# Fitting a nanobody to the helices of a TetR domain

How do you grip a surface where greasy side chains sit among histidines, asparagines and glutamates? A binder has to cover the hydrophobic patches without leaving polar groups stranded. That is the problem at this mostly helical site on the TetR C-terminal Firmicutes type domain-containing transcriptional regulator from Streptococcus criceti.

Target sequence: MEEACRPVAKDLSHITPAENRLFLNNILHAVDHNRFIIHQLLTSQPASFSAAFHQMIVTTNLEGSHEHGLTIDPASIHIFSGAIVSFVNYWLLDTNLSLEKAQEKLFATIGNLRLT

Starting nanobody: QVQLQESGGGLVQAGGSLRLSCAASGSILIIFSMDWDRQAPGKQRELVATIIFNSLIFYADSVKGRFTISRDNAKNTVYLQMNSLKPEDTAVYYCNAFISISYPSFENYWGQGTQVTVSS

Structure prediction before any mutation:
């Protein structure tokens, strides 16, 4: 698979909704992979969990965007991260949604958030 | 592109100690989690210890108080200090990690395993 399609040119220094979908799907997949442990941490040390998770999301996006020559708005990434952390609390503590349904719902809610 | 390499296994007498290492190599952007799992002959693989977001730690009940997971501040290496070892700890120990090598993906990687044998 060496013939990658050329991506569209960077669009106004934005992370696209397609890239948001991919990140959101991947982050929820990682949560689901570690579901038992994350559920334990959410119930025993919710403040520490939320802070660590938030920092990981912010760091991943800032380093990833720099690698691709994109500029991320700090306020937007903090809002994006906060929404993800809050959704994971809701998903794991208050619902029985499958990973697929959780991914669909999260993207429908915040997938179009502009991070630049 | 990412490789996980376990080391530090071996034969030890009951009551002894071993320290396992898992070194992650390659282009790594961030580590979501690193786990130690083990599998004894004829048994299912079980979680032993995990470190998530490079700071939050969880232990299986069977190892609490005897095993300690830690990370090197230089990053990309995780340790499992195993004290007060018992014959029941005999297993192949696997390192497992959920790692991002480039935005926006995370992928799961496994090491080859390292044998720990505890003699009575």
């Amino acid at each position: 698979m060496e013939e990658a399609c050329r991506p569209v040119a960077k669009d106004l220094s934005h992370i696209t909704p397609a890239e948001n979908r991919l990140f959101l799907n991947n982050i929820l997949h990682a949560v689901d992979h570690n579901r038992f442990i994350i559920h334990q941490l959410l119930t025993s040390q919710p403040a520490s969990f939320s802070a660590a998770f938030h920092q990981m999301i912010v760091t991943t996006n800032l380093e990833g965007s720099h690698e691709h020559g994109l500029t991320i708005d700090p306020a937007s990434i903090h809002i994006f991260s906060g929404a993800i952390v809050s959704f994971v609390n809701y998903w794991l503590l208050d619902t029985n949604l499958s990973l697929e349904k959780a991914q669909e719902k999260l993207f429908a809610t915040i997938g179009n958030l502009r991070l630049t | 592109q990412v490789q996980l390499q376990e080391s530090g296994g071996g034969l030890v007498q009951a009551g002894g100690s071993l320290r396992l290492s898992c070194a992650a190599s390659g282009s790594i952007l961030i580590i979501f989690s690193m786990d130690w799992d083990r599998q004894a002959p004829g048994k299912q693989r079980e979680l032993v210890a995990t470190i998530i977001f490079n700071s939050l730690i969880f232990y299986a009940d069977s190892v609490k108080g005897r095993f300690t997971i830690s990370r090197d501040n230089a990053k990309n290496t995780v340790y499992l200090q195993m004290n007060s070892l018992k014959p029941e700890d005999t297993a192949v120990y696997y390192c497992n990690a959920f790692i991002s090598i480039s935005y926006p993906s995370f992928e799961n990687y496994w090491g080859q395993g390292t044998q720990v044998t505890v003699s009575s």

Numbering is sequential along each chain, with no antibody scheme. Each mutant is built on the current lead, the best design so far. Structures and outcomes alike are model predictions, so experiments could tell a different story.

## S105Q

Binder S105, in CDR3, only grazes target N26. Against the starting design, the S105Q mutant ties on predicted affinity. Glutamine brushes target L22 and N26, apparently too lightly to matter, and serine stays.

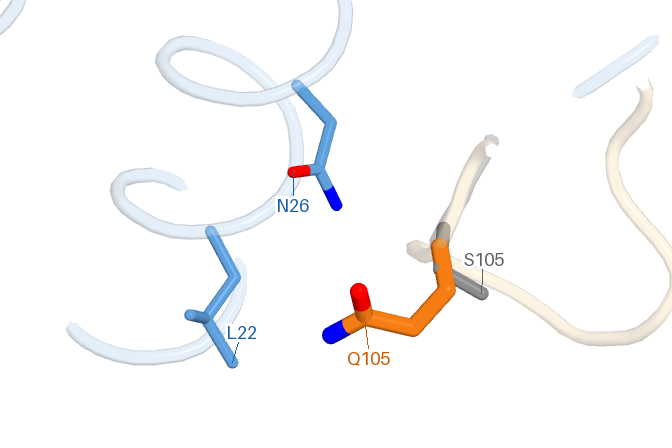
S105Q beside target L22 and N26, with the old side chain gray, the new one orange and target residues blue. Only one of the repeated predictions is pictured each time, with dashes for its possible hydrogen bonds; the description keeps to bonds found in a majority of the models.

## F53P

In CDR2, binder F53 nestles among target F49, A52, M56 and the target's own F53. The F53P swap is predicted to hurt binding badly and is dropped. No reliable bound arrangement emerges. Proline removes the aromatic ring and restricts the backbone, and either could be responsible.

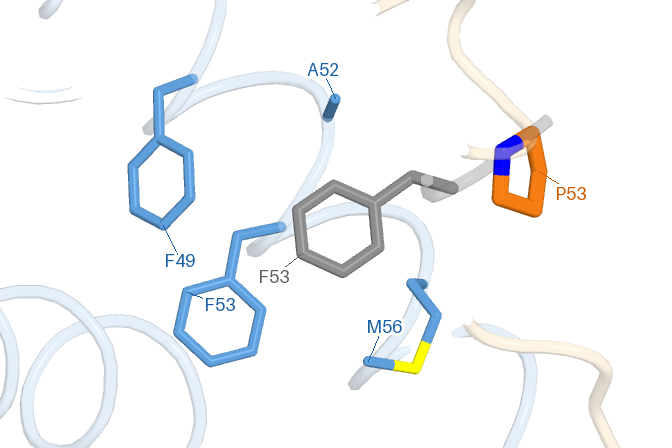
F53P laid onto the earlier design's pose, with target F49, A52, F53 and M56.

## F53W

This swap offers a larger ring in place of the phenylalanine touching target F49, A52, F53 and M56. The modelled affinity of F53W comes out far behind the current lead. The mutant cannot be placed on the target with confidence, suggesting that aromatic character alone is insufficient and shape matters too.

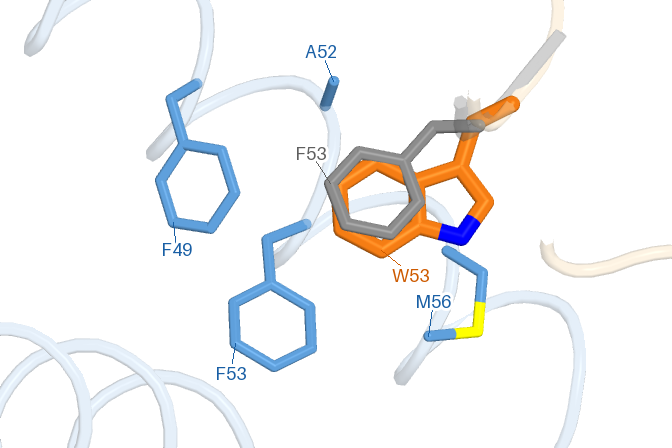
F53W with target F49, A52, F53 and M56.

## I52M+F53Y

Binder I52, which rests on target I37, becomes methionine, while binder F53 gains a hydroxyl in its hydrophobic niche. With I52M+F53Y, predicted binding goes down sharply. The pose is again uncertain. Burying a hydroxyl may be costly, but the methionine could also contribute.

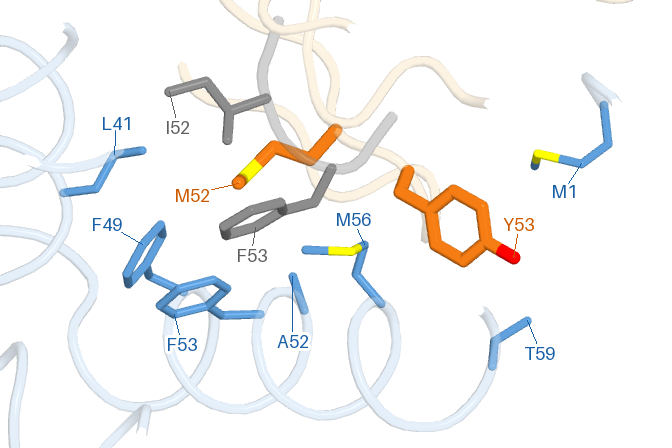
I52M+F53Y with target M1, L41, F49, A52, F53, M56 and T59.

## N108L

Binder N108, late in CDR3, makes only glancing contact with target H33. The N108L mutant wins on predicted affinity and becomes the current lead.

Leucine packs against that histidine, probably giving its ring a better nonpolar partner. Elsewhere, binder L29 gains packing with target G64, binder Y103 meets target I15, and binder S102 hydrogen-bonds to target H68, so the benefit may be spread out.

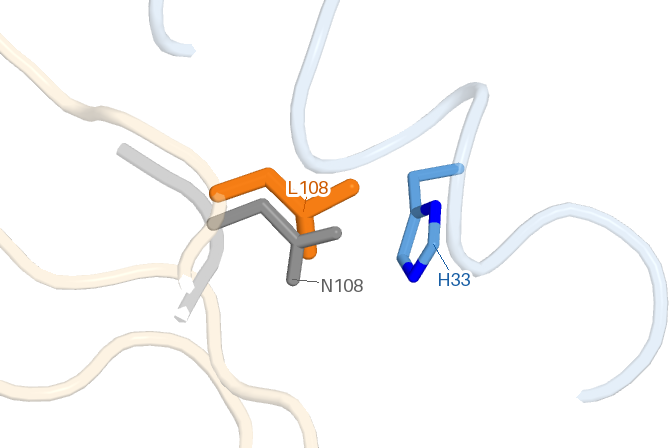
N108L beside target H33.

## I30V

In CDR1, binder I30 lies against target M56 and T60. The I30V swap is neutral for modelled binding, and isoleucine stays. Valine reaches the same residues, so the extra carbon seems to add little.

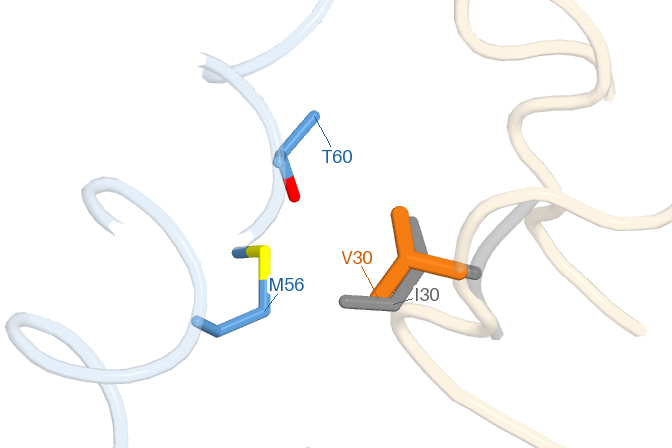
I30V with target M56 and T60.

## D35N

Binder D35, at the end of CDR1, skims target H33 and N34. The computed affinity of D35N comes out even with the current lead, which stands.

Asparagine lightly touches target N34 and I37. Binder I52 moves from target I37 to I38, and binder S102 loses its bond to target H68. The negative charge appears dispensable.

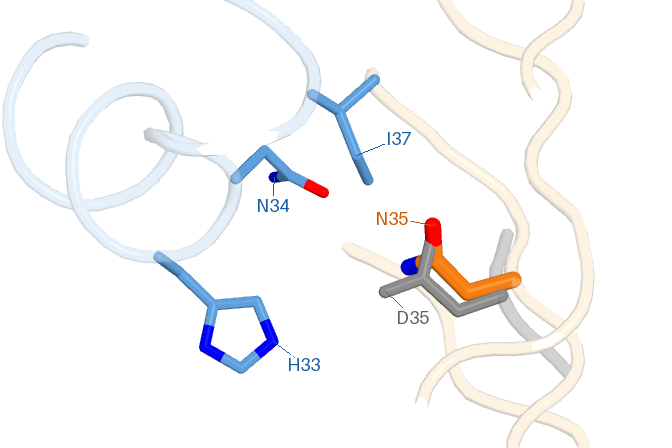
D35N with target H33, N34 and I37.

## L29A

Binder L29 in CDR1 covers target E63 and G64. With L29A, predicted binding goes down. Alanine finds no lasting contact, and the bond from binder S102 to target H68 disappears. A glycine leaves a hollow on a helix, and leucine probably has the reach to fill it where alanine does not.

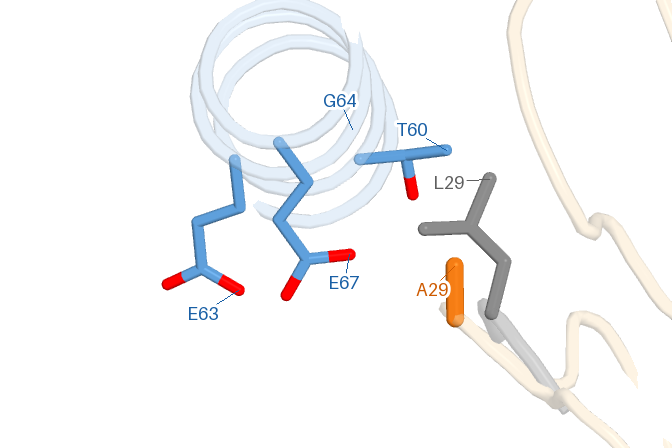
L29A with target T60, E63, G64 and E67.

## L108I

Binder L108, lying against target H33, is exchanged for its isomer. Against the current lead, L108I loses on predicted affinity. Isoleucine still meets the histidine, while binder S102 loses its bond to target H68. D35N sheds that bond without penalty, so the contacts leave this result unexplained.

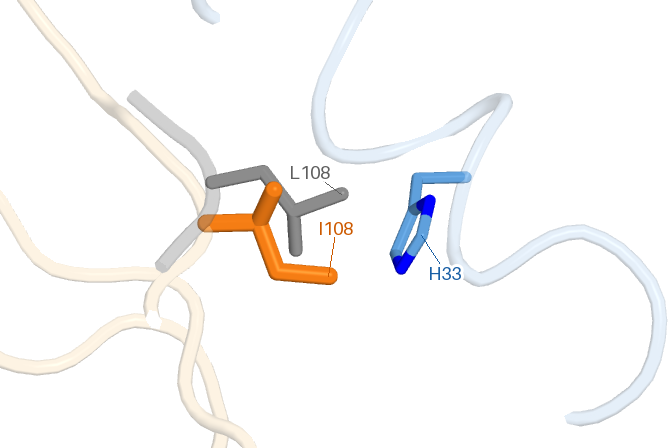
L108I beside target H33.

## I30R

A long, charged side chain replaces binder I30 over target M56 and T60. The I30R swap helps predicted binding and joins N108L in the current lead.

Arginine keeps that packing, hydrogen-bonds to target T59 and T60, and forms a salt bridge with target E63. Its hydrocarbon stem likely does the isoleucine's job while its tip reaches polar partners. Binder Y103 and P104 also pick up target L12 and E19, respectively, although binder S102 releases target H68.

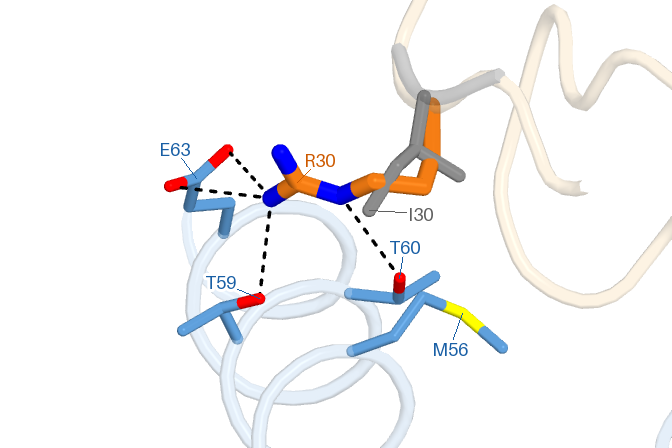
I30R with target M56, T59, T60 and E63.

## F58Y

Binder F58 in CDR2 now leans on target F36, I37 and Q40. The modelled affinity of F58Y comes out even, so the current lead is unchanged. Tyrosine keeps target F36 and I37 but leaves Q40, and binder Y103 slips off target L12. The hydroxyl gains no evident partner.

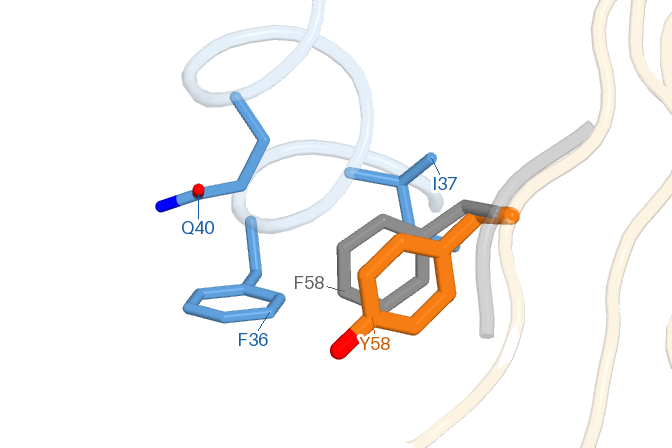
F58Y with target F36, I37 and Q40.

## L56I+F58V

In CDR2, binder L56 touches target L41, S48, F49 and A52, while binder F58 touches target F36, I37 and Q40. With L56I+F58V, predicted binding goes up, and both swaps enter the current lead.

Binder I56 sits on target L41 and F49, and binder V58 on target I37 and L41. Binder I52 eases off target N34 and I37. In CDR3, Y103 and F106 gain backbone hydrogen bonds with target H68 and N26, respectively. Compact, beta-branched side chains may let the whole nanobody seat better, but neither swap can be credited alone.

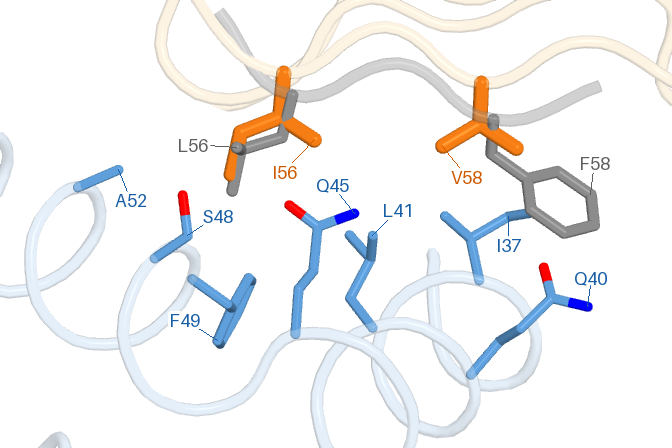
L56I+F58V with target I37, Q40, L41, Q45, S48, F49 and A52.

## R30Y+F53Y

Tyrosines replace binder R30, which bonds to target T59, T60 and E63, and binder F53, lodged among target F49, A52, F53 and M56. Against the current lead, R30Y+F53Y loses heavily on predicted affinity.

No dependable pose is found. Both mutants containing F53Y fare poorly, which casts suspicion on it, but neither isolates it, and this one also sacrifices arginine's charge.

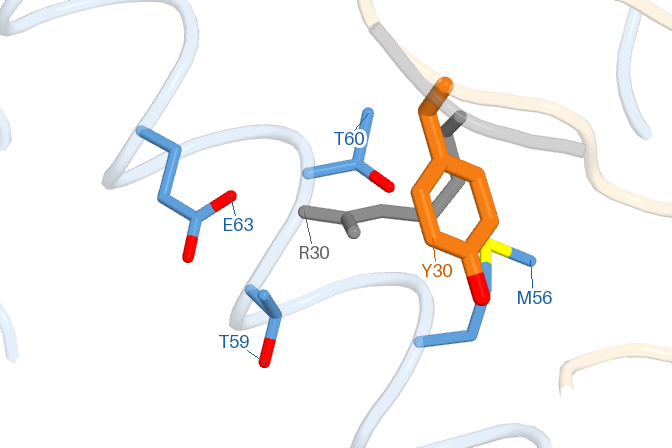
R30Y with target M56, T59, T60 and E63.

## I52L

By now, binder I52 only brushes target I37, I38 and L41. The I52L swap severely hurts modelled binding.

Leucine reaches target F49, which binder I56 loses. Farther away, binder L29 leaves target G64, binder Y103 loses its bond to target N61, and binder F106 gains target M56. The altered branching may crowd CDR2 and disturb the wider fit.

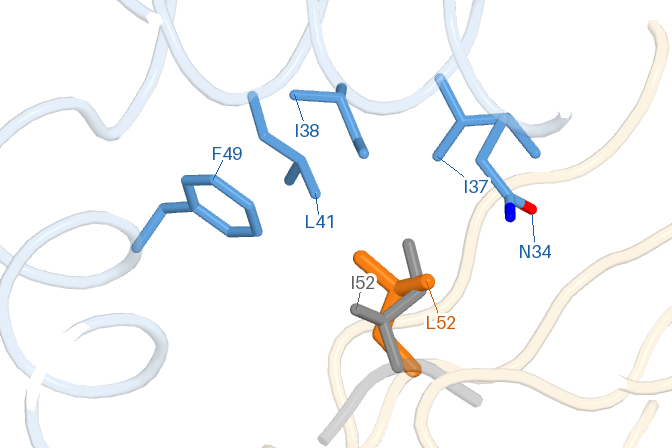
I52L with target N34, I37, I38, L41 and F49.

## F98Y+Y103L

In CDR3, F98 covers target H29, A30 and H33. Binder Y103 packs against target L12, I15, N61 and G64, with a hydrogen bond to N61 and a backbone bond to H68. The computed affinity of F98Y+Y103L comes out behind the current lead.

Binder Y98 keeps its packing and adds a hydrogen bond to target H29. Binder L103 touches target F23, N61 and G64 but lacks tyrosine's bonds and its reach to target L12 and I15. Those losses may outweigh the gain, though the swaps' effects cannot be separated.

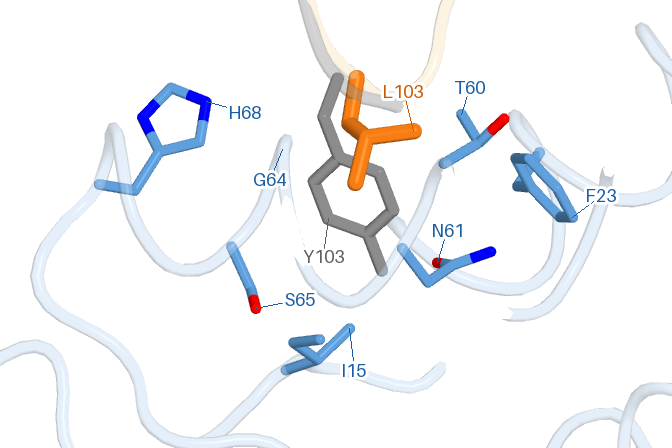
Y103L with target I15, F23, T60, N61, G64, S65 and H68.

## Y103N

Here binder Y103, spanning from target L12 and I15 to N61 and G64, changes alone. With Y103N, predicted binding goes down steeply.

Asparagine merely grazes target H68. Neighbouring binder P104 trades target E19 and L22 for T60 and N61, and binder R30 loses its bond to target T60. A small polar group apparently cannot replace the ring that helps position this loop.

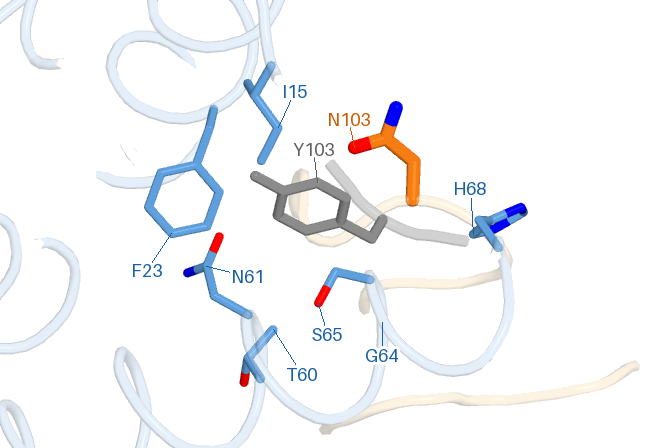
Y103N with target I15, F23, T60, N61, G64, S65 and H68.

## F106S

Binder F106 in CDR3 presses against target F23, I27 and T60 and makes a backbone hydrogen bond with target N26. The F106S mutant loses to the current lead by a wide margin on predicted affinity.

Serine retains only the backbone bond, and the nanobody shifts. Binder L29 leaves target E63 and G64, while binder R30 leaves target M56 and pairs with target E67. The ring probably acts as a wedge that fixes the pose.

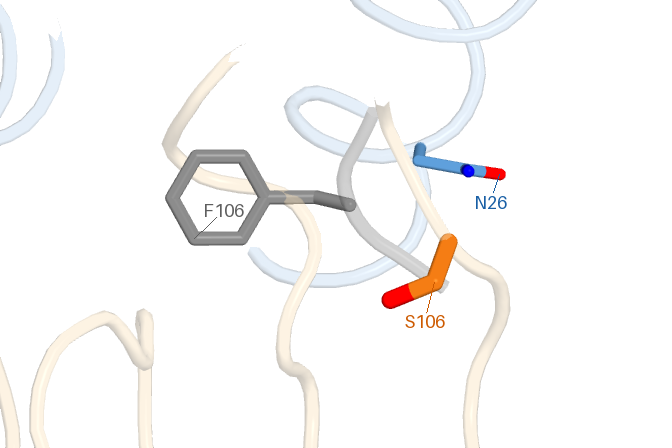
F106S beside target N26, with the old binder laid onto the new pose.

## S102G

Binder S102 in CDR3 has just a faint contact with target H68. The S102G swap is predicted to hurt binding greatly.

Glycine keeps that faint contact, but binder Y103 now engages target E19, N20 and F23. Binder F32 loses target V31 and I38, and binder R30 loses its bond to target T59. Glycine's backbone freedom may let the loop settle into a less useful shape.

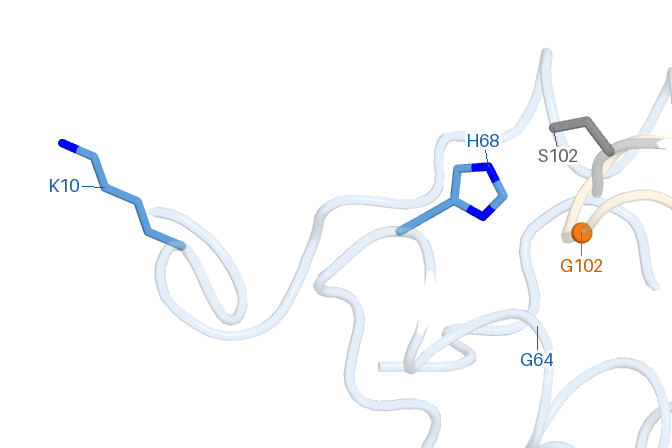
S102G with target K10, G64 and H68.

## D35Q

Binder D35, still at the edge of target H33 and N34, becomes a longer amide. The modelled affinity of D35Q comes out behind the current lead. Glutamine skims target H33, N34 and I37, while binder R30 loses its bond to target T59. Since asparagine is tolerated in an earlier lead, length is a likelier cause than lost charge.

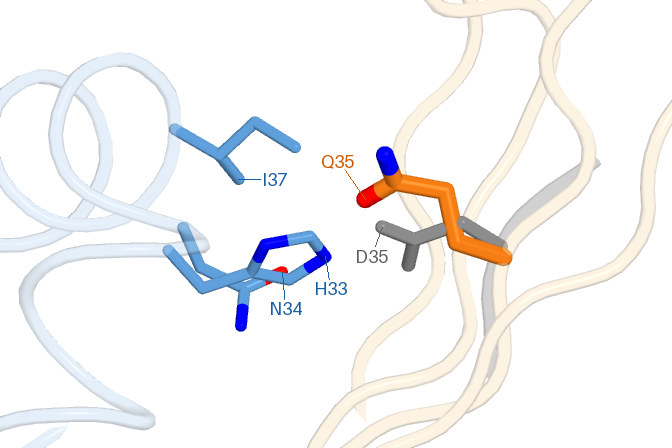
D35Q with target H33, N34 and I37.

## The resulting design

The best design overall carries I30R+L56I+F58V+N108L. It is predicted to bind far better than the starting nanobody, with a confidently modelled interface.

Final sequence: QVQLQESGGGLVQAGGSLRLSCAASGSILRIFSMDWDRQAPGKQRELVATIIFNSIIVYADSVKGRFTISRDNAKNTVYLQMNSLKPEDTAVYYCNAFISISYPSFELYWGQGTQVTVSS

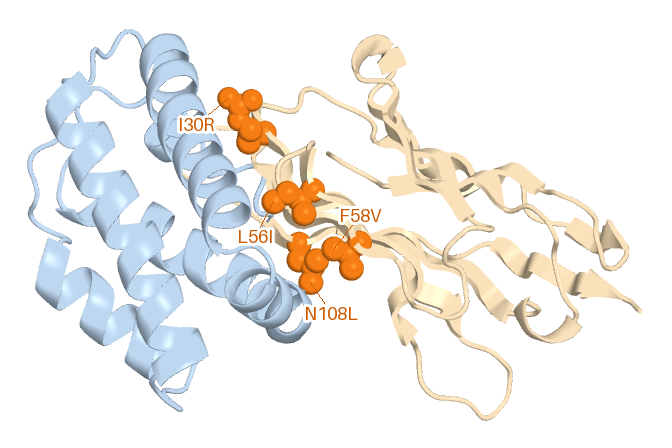
The final complex, with the target pale blue, the binder pale orange and side chains that differ from the start as orange spheres.

## What this target wants

The predictions favor aromatic anchors on the binder: F53 in the niche around target F49 and M56, F106 against target F23 and I27, and Y103 linking target L12 and I15 to N61. Binder F32 and F98 add aromatic packing, though neither is tested alone.

Around those anchors, the favored side chains are leucine at binder 29 over target G64, leucine at binder 108 against target H33, and arginine at binder 30, combining packing with bonds to target T59, T60 and E63. The compact binder pair I56 and V58 suits the patch formed by target I37, L41 and F49.

The predictions argue against shrinking binder 103 or 106, putting proline or tryptophan at 53, or lengthening 35 to glutamine. Tyrosine at 53 is also suspect. Light contact is no guarantee that a position is free to change: binder I52 and S102 hardly meet the target, yet leucine at the first or glycine at the second sharply weakens predicted binding.